The target is a rhodanese-like domain-containing protein from Bacteroidota. Its binding site combines two helical stretches with their adjoining loops, and the binder is a nanobody of 124 residues. All structures and binding effects described here are model predictions, not experimental findings.

Target sequence: MIKTMLILLGVITTMYLGYLAYRFVNLDSALATKIAKGGIILDVRTVKEYNTGHIKGSINISMGTIRDRYIELDPEKTYITTCSHGLRSVKVQKILKELGFKHVYNGGAWVDLEKIVNQQDNSK

Starting nanobody: DVQLVESGGGLVQPGGSLRLSCAASGRPFSDYDAGWFRQAPGKEREFIGVISWDGSRTYYAVSEKGRFTISRDNSKNTLYLQMNSLRPEDTAVYYCAASRLRRYYDTEPPQYYWGQGTLVTVSS

Here is the predicted structure of the unmutated complex.
Amino acid sequence: MIKTMLILLGVITTMYLGYLAYRFVNLDSALATKIAKGGIILDVRTVKEYNTGHIKGSINISMGTIRDRYIELDPEKTYITTCSHGLRSVKVQKILKELGFKHVYNGGAWVDLEKIVNQQDNSK
Amino acid sequence: DVQLVESGGGLVQPGGSLRLSCAASGRPFSDYDAGWFRQAPGKEREFIGVISWDGSRTYYAVSEKGRFTISRDNSKNTLYLQMNSLRPEDTAVYYCAASRLRRYYDTEPPQYYWGQGTLVTVSS
């Protein structure tokens, strides 16, 4: 019993570490710089999720509607995608690039990205 | 590619209604997603709403939901904007826009086609 529980704990821990690695591998670099240069934060969560809390100044277009609503976006501008866990933001980044948008970056989970935004405001 | 001409603008009293039309020519309008934008004097262009090429999906700016209705008639190559409960702050030049449907291998930035605009004035 105890050996089986330790093996299961090891498997769960390994899977969790793999999940964390996947998130970090897909996260784009220099997000603070891109935001400072006028990058627009694109929150790809649902309207309900966005209304529960979001980065001030961000735009909301859900992943499920992005192929219908891309005309709202200026293809010459820089967009940093964000969502709850950093998975939908990767998918939307790929969709916008397929549509010909030049400057689209994965910003990962919005609560992590918000920390970067707040640090810029403090450091001026 | 496509040519767009707006019409139906004019002077209307507060609380009134107005229907704008956008005539498309040059190519079949059913090849395009389309939308409405407006620009008030001294302000940046503002998104109003978008309608899919077949008319099956519409999305509106949050601030305009409930007052404005977008529709299209592809047999007449025409896009419509029904505006109700008009207020003086709705005074602007209204533009229709179209974007050619994106294909799975499109690598060029989206090309938006614009009309010349029609003026709507909401005043007593």
């Amino acid at each position: 019993m105890i050996k089986t529980m330790l093996i299961l704990l090891g498997v769960i821990t390994t899977m969790y570490l793999g999940y964390l690695a996947y998130r970090f591998v897909n996260l784009d670099s220099a997000l603070a710089t891109k935001i400072a240069k006028g990058g627009i934060i694109l929150d790809v969560r649902t309207v309900k999720e966005y209304n529960t809390g979001h980065i001030k100044g961000s735009i909301n277009i859900s992943m499920g509607t992005i192929r219908d609503r891309y005309i709202e976006l200026d293809p010459e501008k820089t967009y940093i995608t964000t969502c709850s866990h950093g998975l939908r933001s990767v998918k939307v980044q790929k969709i916008l690039k397929e549509l010909g948008f030049k400057h689209v970056y994965n910003g990962g989970a919005w609560v992590d990205l918000e920390k970067i935004v707040n640090q810029q405001d403090n450091s001026k | 590619d496509v040519q767009l001409v707006e019409s139906g603008g004019g002077l209307v009293q507060p609380g009134g209604s107005l229907r704008l039309s956008c005539a498309a020519s040059g190519r079949p309008f059913s090849d395009y997603d389309a939308g409405w934008f407006r620009q008030a004097p001294g302000k940046e262009r503002e998104f109003i709403g978008v309608i899919s090429w077949d008319g099956s999906r519409t999305y509106y700016a949050v601030s305009e939901k409930g007052r404005f209705t977008i529709s299209r008639d592809n047999s007449k190559n025409t896009l419509y904007l029904q505006m109700n409960s008009l207020r003086p702050e709705d005074t602007a030049v209204y533009y229709c826009a179209a974007s050619r449907l994106r294909r799975y291998y499109d690598t060029e930035p989206p090309q938006y086609y614009w009309g010349q605009g029609t003026l709507v004035t909401v005043s007593s």

Residues are numbered sequentially along each chain, without an antibody scheme. One part of the target site, Arg67 to Pro75, places Tyr70 and hydrophobic Ile71 among charged side chains; the other spans Lys97 to Phe101. Each variant is made from, and compared with, the incumbent, the best design so far.

## Variant 1: D33F and P110Y

Incorporating D33F and P110Y is predicted to reduce affinity sharply. In the starting binder, Asp33 of CDR1 hydrogen-bonds to target Tyr70, while Pro110 of CDR3 rests against target Pro75, Gly100 and Phe101. The variant cannot be placed reliably on the target. A lost hydrogen bond or crowding by either aromatic ring could be responsible, and the start remains the incumbent.

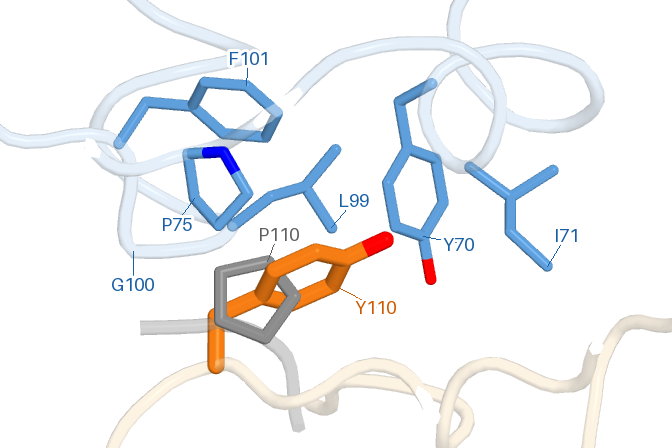
P110Y is shown with target Pro75, Gly100 and Phe101, with the old side chain gray, the new one orange and target residues blue. Here and below, any dashes link polar atoms that lie close in one sampled model; the text goes by what most predictions agree on, which may be fewer bonds.

## Variant 2: R102Y and Y112R

Two CDR3 substitutions, R102Y and Y112R, greatly strengthen predicted binding. Binder Arg102 contacts target Leu99 and hydrogen-bonds to its backbone, whereas Tyr102 lies against target Glu98. Binder Arg112 retains the tyrosine's contacts with target Ile71 and Pro75, but its hydrogen bonds reach the backbone of Ile71 and Leu73 instead of Tyr70 and Leu73. Elsewhere, binder Pro109 gains contact with target Gly100, and binder Ser99 loses its hydrogen bond to target Tyr70.

Arginine's flexible reach and multiple donors plausibly suit exposed backbone carbonyls, although neither substitution can be credited alone. Both are carried forward.

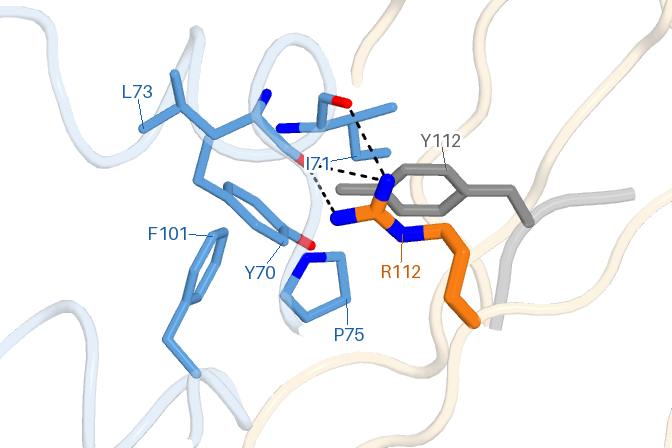
Y112R is shown with target Tyr70, Ile71, Leu73 and Pro75.

## Variant 3: Y102M

The Y102M variant is expected to be less able to bind the target. Binder Tyr102 lies against target Glu98, which methionine only grazes. A broad, rigid ring probably covers the glutamate better than a slender chain does, and tyrosine is retained.

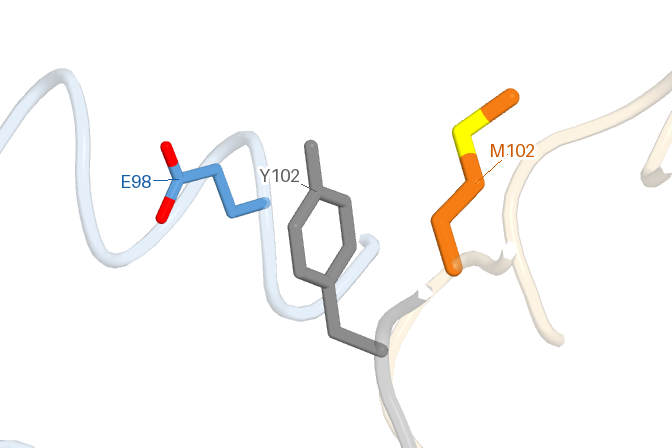
Y102M is shown with target Glu98, with the old binder superimposed on the new pose.

## Variant 4: R57N

In the presence of R57N, modelled binding appears greatly diminished. Arg57, in the binder's CDR2, lies against target Asp68 and forms a salt bridge with it. With asparagine, no dependable complex emerges. The short, neutral amide presumably lacks both the reach and the charge to pair with the carboxylate, so arginine stays.

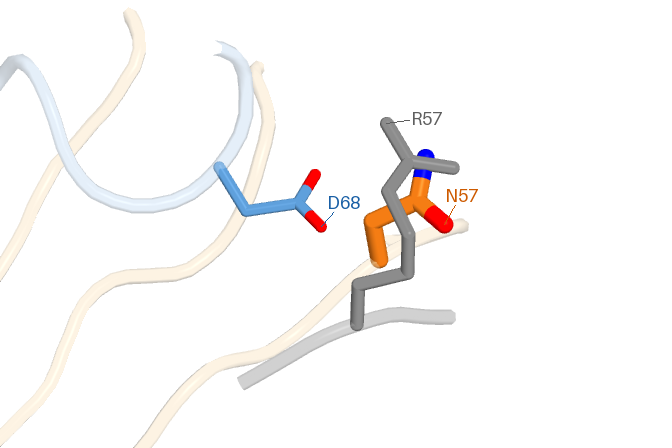
R57N is shown with target Asp68.

## Variant 5: R112A

Incorporating R112A is predicted to lower affinity severely. A methyl group cannot reproduce the hydrogen bonds from binder Arg112 to the backbone of target Ile71 and Leu73, and offers little surface to Ile71 and Pro75. The binding mode becomes uncertain, suggesting that this arginine anchors CDR3. The incumbent stands.

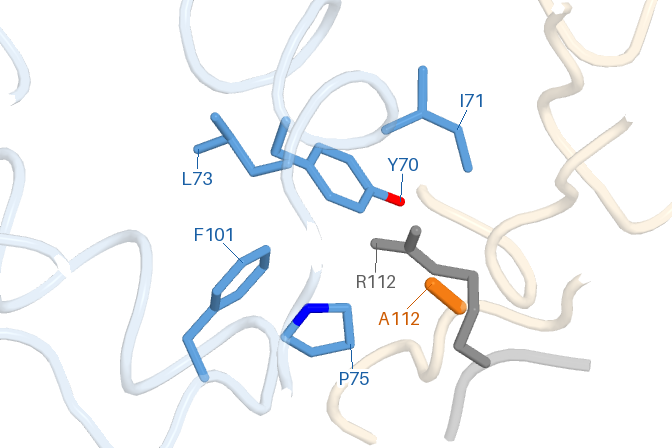
R112A is shown with target Ile71, Leu73 and Pro75.

## Variant 6: R57Q and R112G

A double substitution in the binder, R57Q with R112G, greatly weakens computed binding. Glutamine removes the charge facing target Asp68, and glycine removes the side chain that engages target Ile71, Leu73 and Pro75. No convincing complex results, in keeping with the single substitutions at these positions. Neither change is kept.

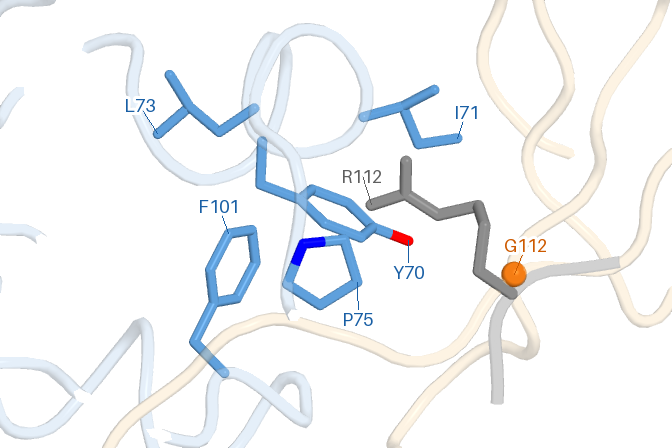
R112G is shown with target Ile71, Leu73 and Pro75, with the variant superimposed on the earlier design's pose.

## Variant 7: R57H and R112Y

The variant bearing R57H and R112Y is expected to be far less able to bind. Its contacts cannot be assigned with confidence, but histidine is unlikely to preserve the salt bridge to target Asp68. Tyrosine at binder position 112 does engage the target backbone in the starting design, so its share of the loss is unclear. Both arginines remain.

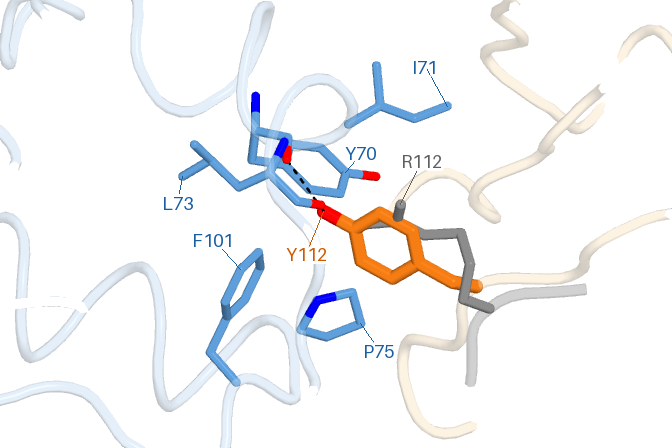
R112Y is shown with target Tyr70, Ile71, Leu73 and Pro75.

## Variant 8: P110H and R112T

With P110H and R112T present, predicted binding appears much diminished. In the incumbent, Pro110 sits against target Leu99 and Arg112 reaches the backbone of target Ile71 and Leu73; the variant has no well-defined placement. Threonine is probably too short for those hydrogen bonds, and losing proline may loosen the loop. The pair is discarded.

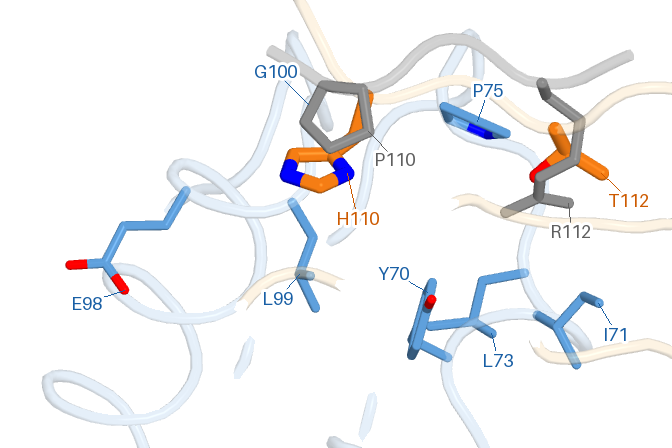
R112T and P110H are shown with target Ile71, Leu73, Pro75 and Leu99.

## Variant 9: R57H

Incorporating R57H alone is predicted to cut affinity steeply. The incumbent's salt bridge to target Asp68 gives way to an uncertain interface. Histidine, like asparagine, is shorter than arginine, and it is mostly uncharged at neutral pH, which may explain their shared outcome. This substitution could by itself account for the loss in variant 7, and it is not retained.

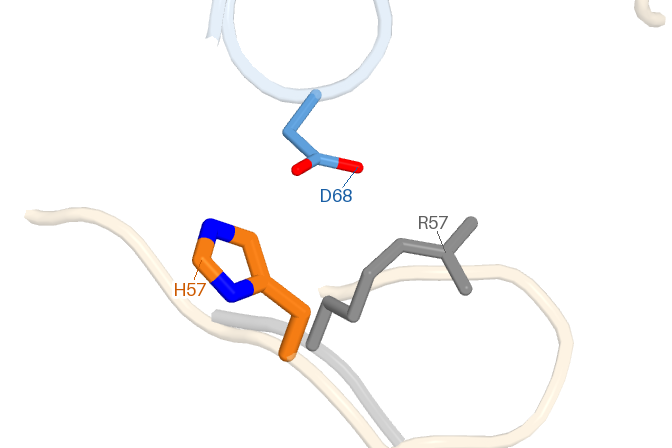
R57H is shown with target Asp68.

## Variant 10: Y59I and P110L

Paired CDR2 and CDR3 substitutions, Y59I and P110L, severely weaken modelled binding. Binder Tyr59 lies along target Arg69 and hydrogen-bonds to it, while binder Pro110 meets target Leu99. Isoleucine has neither ring nor hydroxyl, and leucine lacks proline's backbone constraint. Either change might explain why no reliable arrangement is found, and the incumbent is unchanged.

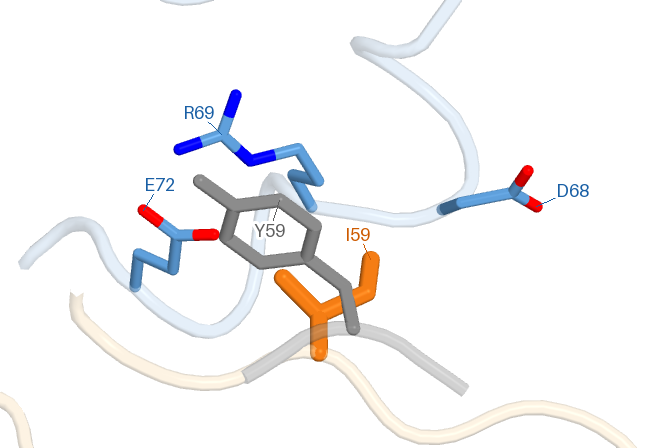
Y59I is shown with target Asp68, Arg69 and Glu72.

## Variant 11: S52N and P109L

The variant bearing S52N and P109L is expected to be better able to bind. Binder Pro109 contacts target Gly100; leucine keeps that contact and also reaches Glu98. At position 52 in the binder's CDR2, neither serine nor asparagine touches the target consistently. Added packing by leucine is the more visible explanation, but the effects are not separated. Both substitutions enter the incumbent.

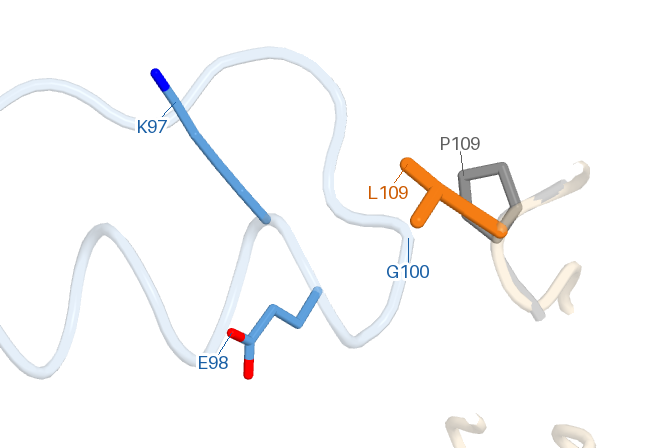
P109L is shown with target Lys97, Glu98 and Gly100.

## Variant 12: Y59W and L109E

In the presence of Y59W and L109E, computed binding appears greatly reduced. The new contacts are uncertain, but the old ones suggest two causes. Tryptophan is bulkier than the tyrosine fitted against target Arg69 and lacks its hydroxyl. Glutamate introduces negative charge where binder Leu109 meets target Glu98, inviting repulsion. Neither is carried forward.

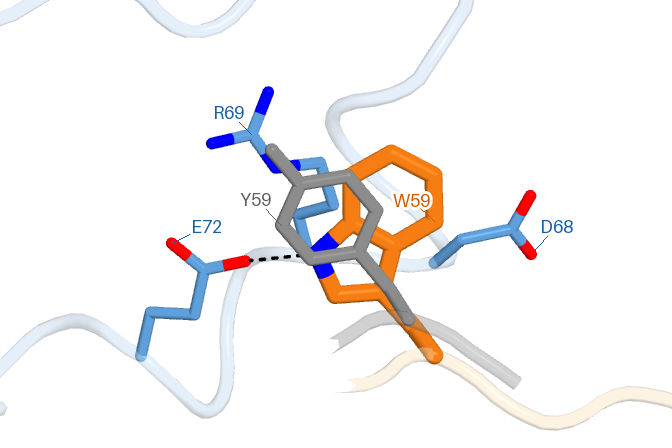
Y59W is shown with target Asp68, Arg69 and Glu72.

## Variant 13: V50A and R112I

Incorporating V50A and R112I is predicted to cause a large drop in affinity. Binder Val50, in CDR2, and Arg112 both press against target Ile71. Alanine offers less hydrophobic surface, and an isoleucine side chain cannot hydrogen-bond to the target backbone. Both deficits may contribute to the lack of a credible complex, and the variant is set aside.

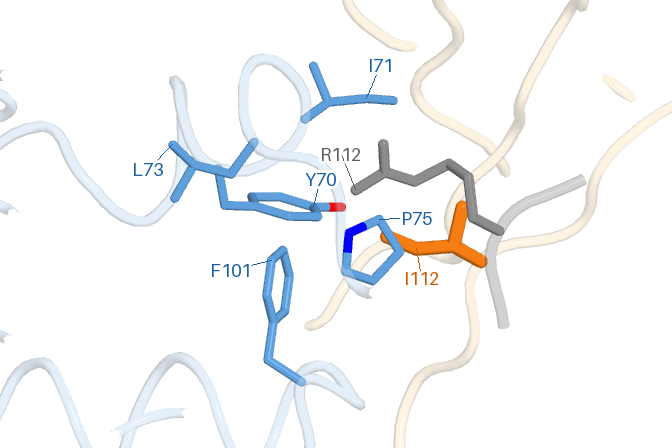
R112I is shown with target Ile71, Leu73 and Pro75.

## Variant 14: Y102V

A single CDR3 substitution, Y102V, greatly weakens predicted binding. Tyrosine's contact with target Glu98 disappears, valine finds no lasting partner, and the nanobody shifts. Binder Asp33 and Phe37 lose their packing against target Ile71, and binder Arg45 loses a salt bridge to target Asp74. New contacts, from binder Phe47 and Ser99 to target Ile71 and from binder Gln111 to target Pro75, apparently do not compensate.

Together with Y102M, this suggests that the ring helps seat the binder. Tyrosine stays.

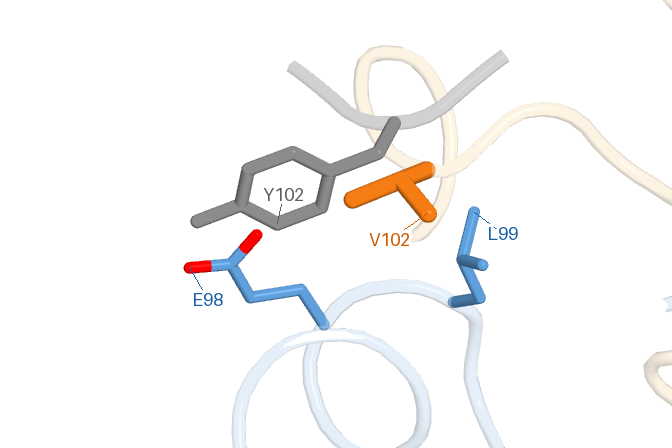
Y102V is shown with target Glu98 and Leu99.

## Variant 15: L101R

The L101R variant is expected to be better able to bind the target. Leu101, in the binder's CDR3, has no persistent target contact, and arginine only brushes target Tyr70. So marginal a contact does not explain the gain. The substitution is kept.

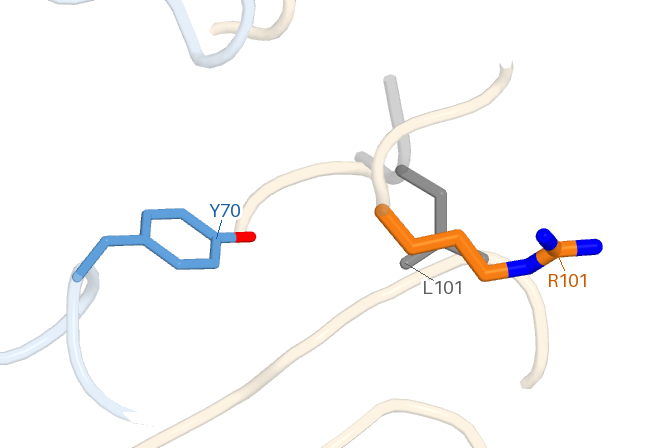
L101R is shown with target Tyr70.

## The final design and the target's preferences

Variant 15 is the best design overall. It carries S52N, L101R, R102Y, P109L and Y112R, and is predicted to bind far better than the start, through a confidently modelled interface.

Final nanobody: DVQLVESGGGLVQPGGSLRLSCAASGRPFSDYDAGWFRQAPGKEREFIGVINWDGSRTYYAVSEKGRFTISRDNSKNTLYLQMNSLRPEDTAVYYCAASRRYRYYDTELPQRYWGQGTLVTVSS

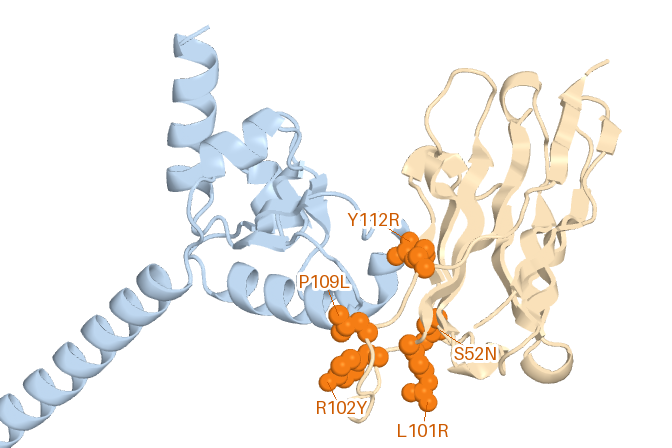
The final complex is shown with the target pale blue, the binder pale orange and the side chains that differ from the start as orange spheres.

The predictions favor a binder with arginine at 57 to pair with target Asp68, arginine at 112 to hydrogen-bond to the backbone of target Ile71 and Leu73, and tyrosine at 102 to cover target Glu98. Single substitutions support each choice. They also favor arginine over leucine at binder position 101, for reasons that remain unclear.

Evidence from paired substitutions is less direct. It points to binder Asp33 for hydrogen bonding to target Tyr70, Val50 against target Ile71, Tyr59 against target Arg69, Pro110 against target Leu99, and Leu109, accompanied by Asn52, against target Glu98 and Gly100. The binder's framework residues Phe37 and Phe47 meet target Ile71 and Glu72, respectively, but are untested.

The predictions disfavor shorter, neutral side chains in place of the binder's Arg57 or Arg112, and methionine or valine in place of Tyr102. More tentatively, they argue against replacing binder Pro110 with a larger residue or placing an acidic side chain beside target Glu98.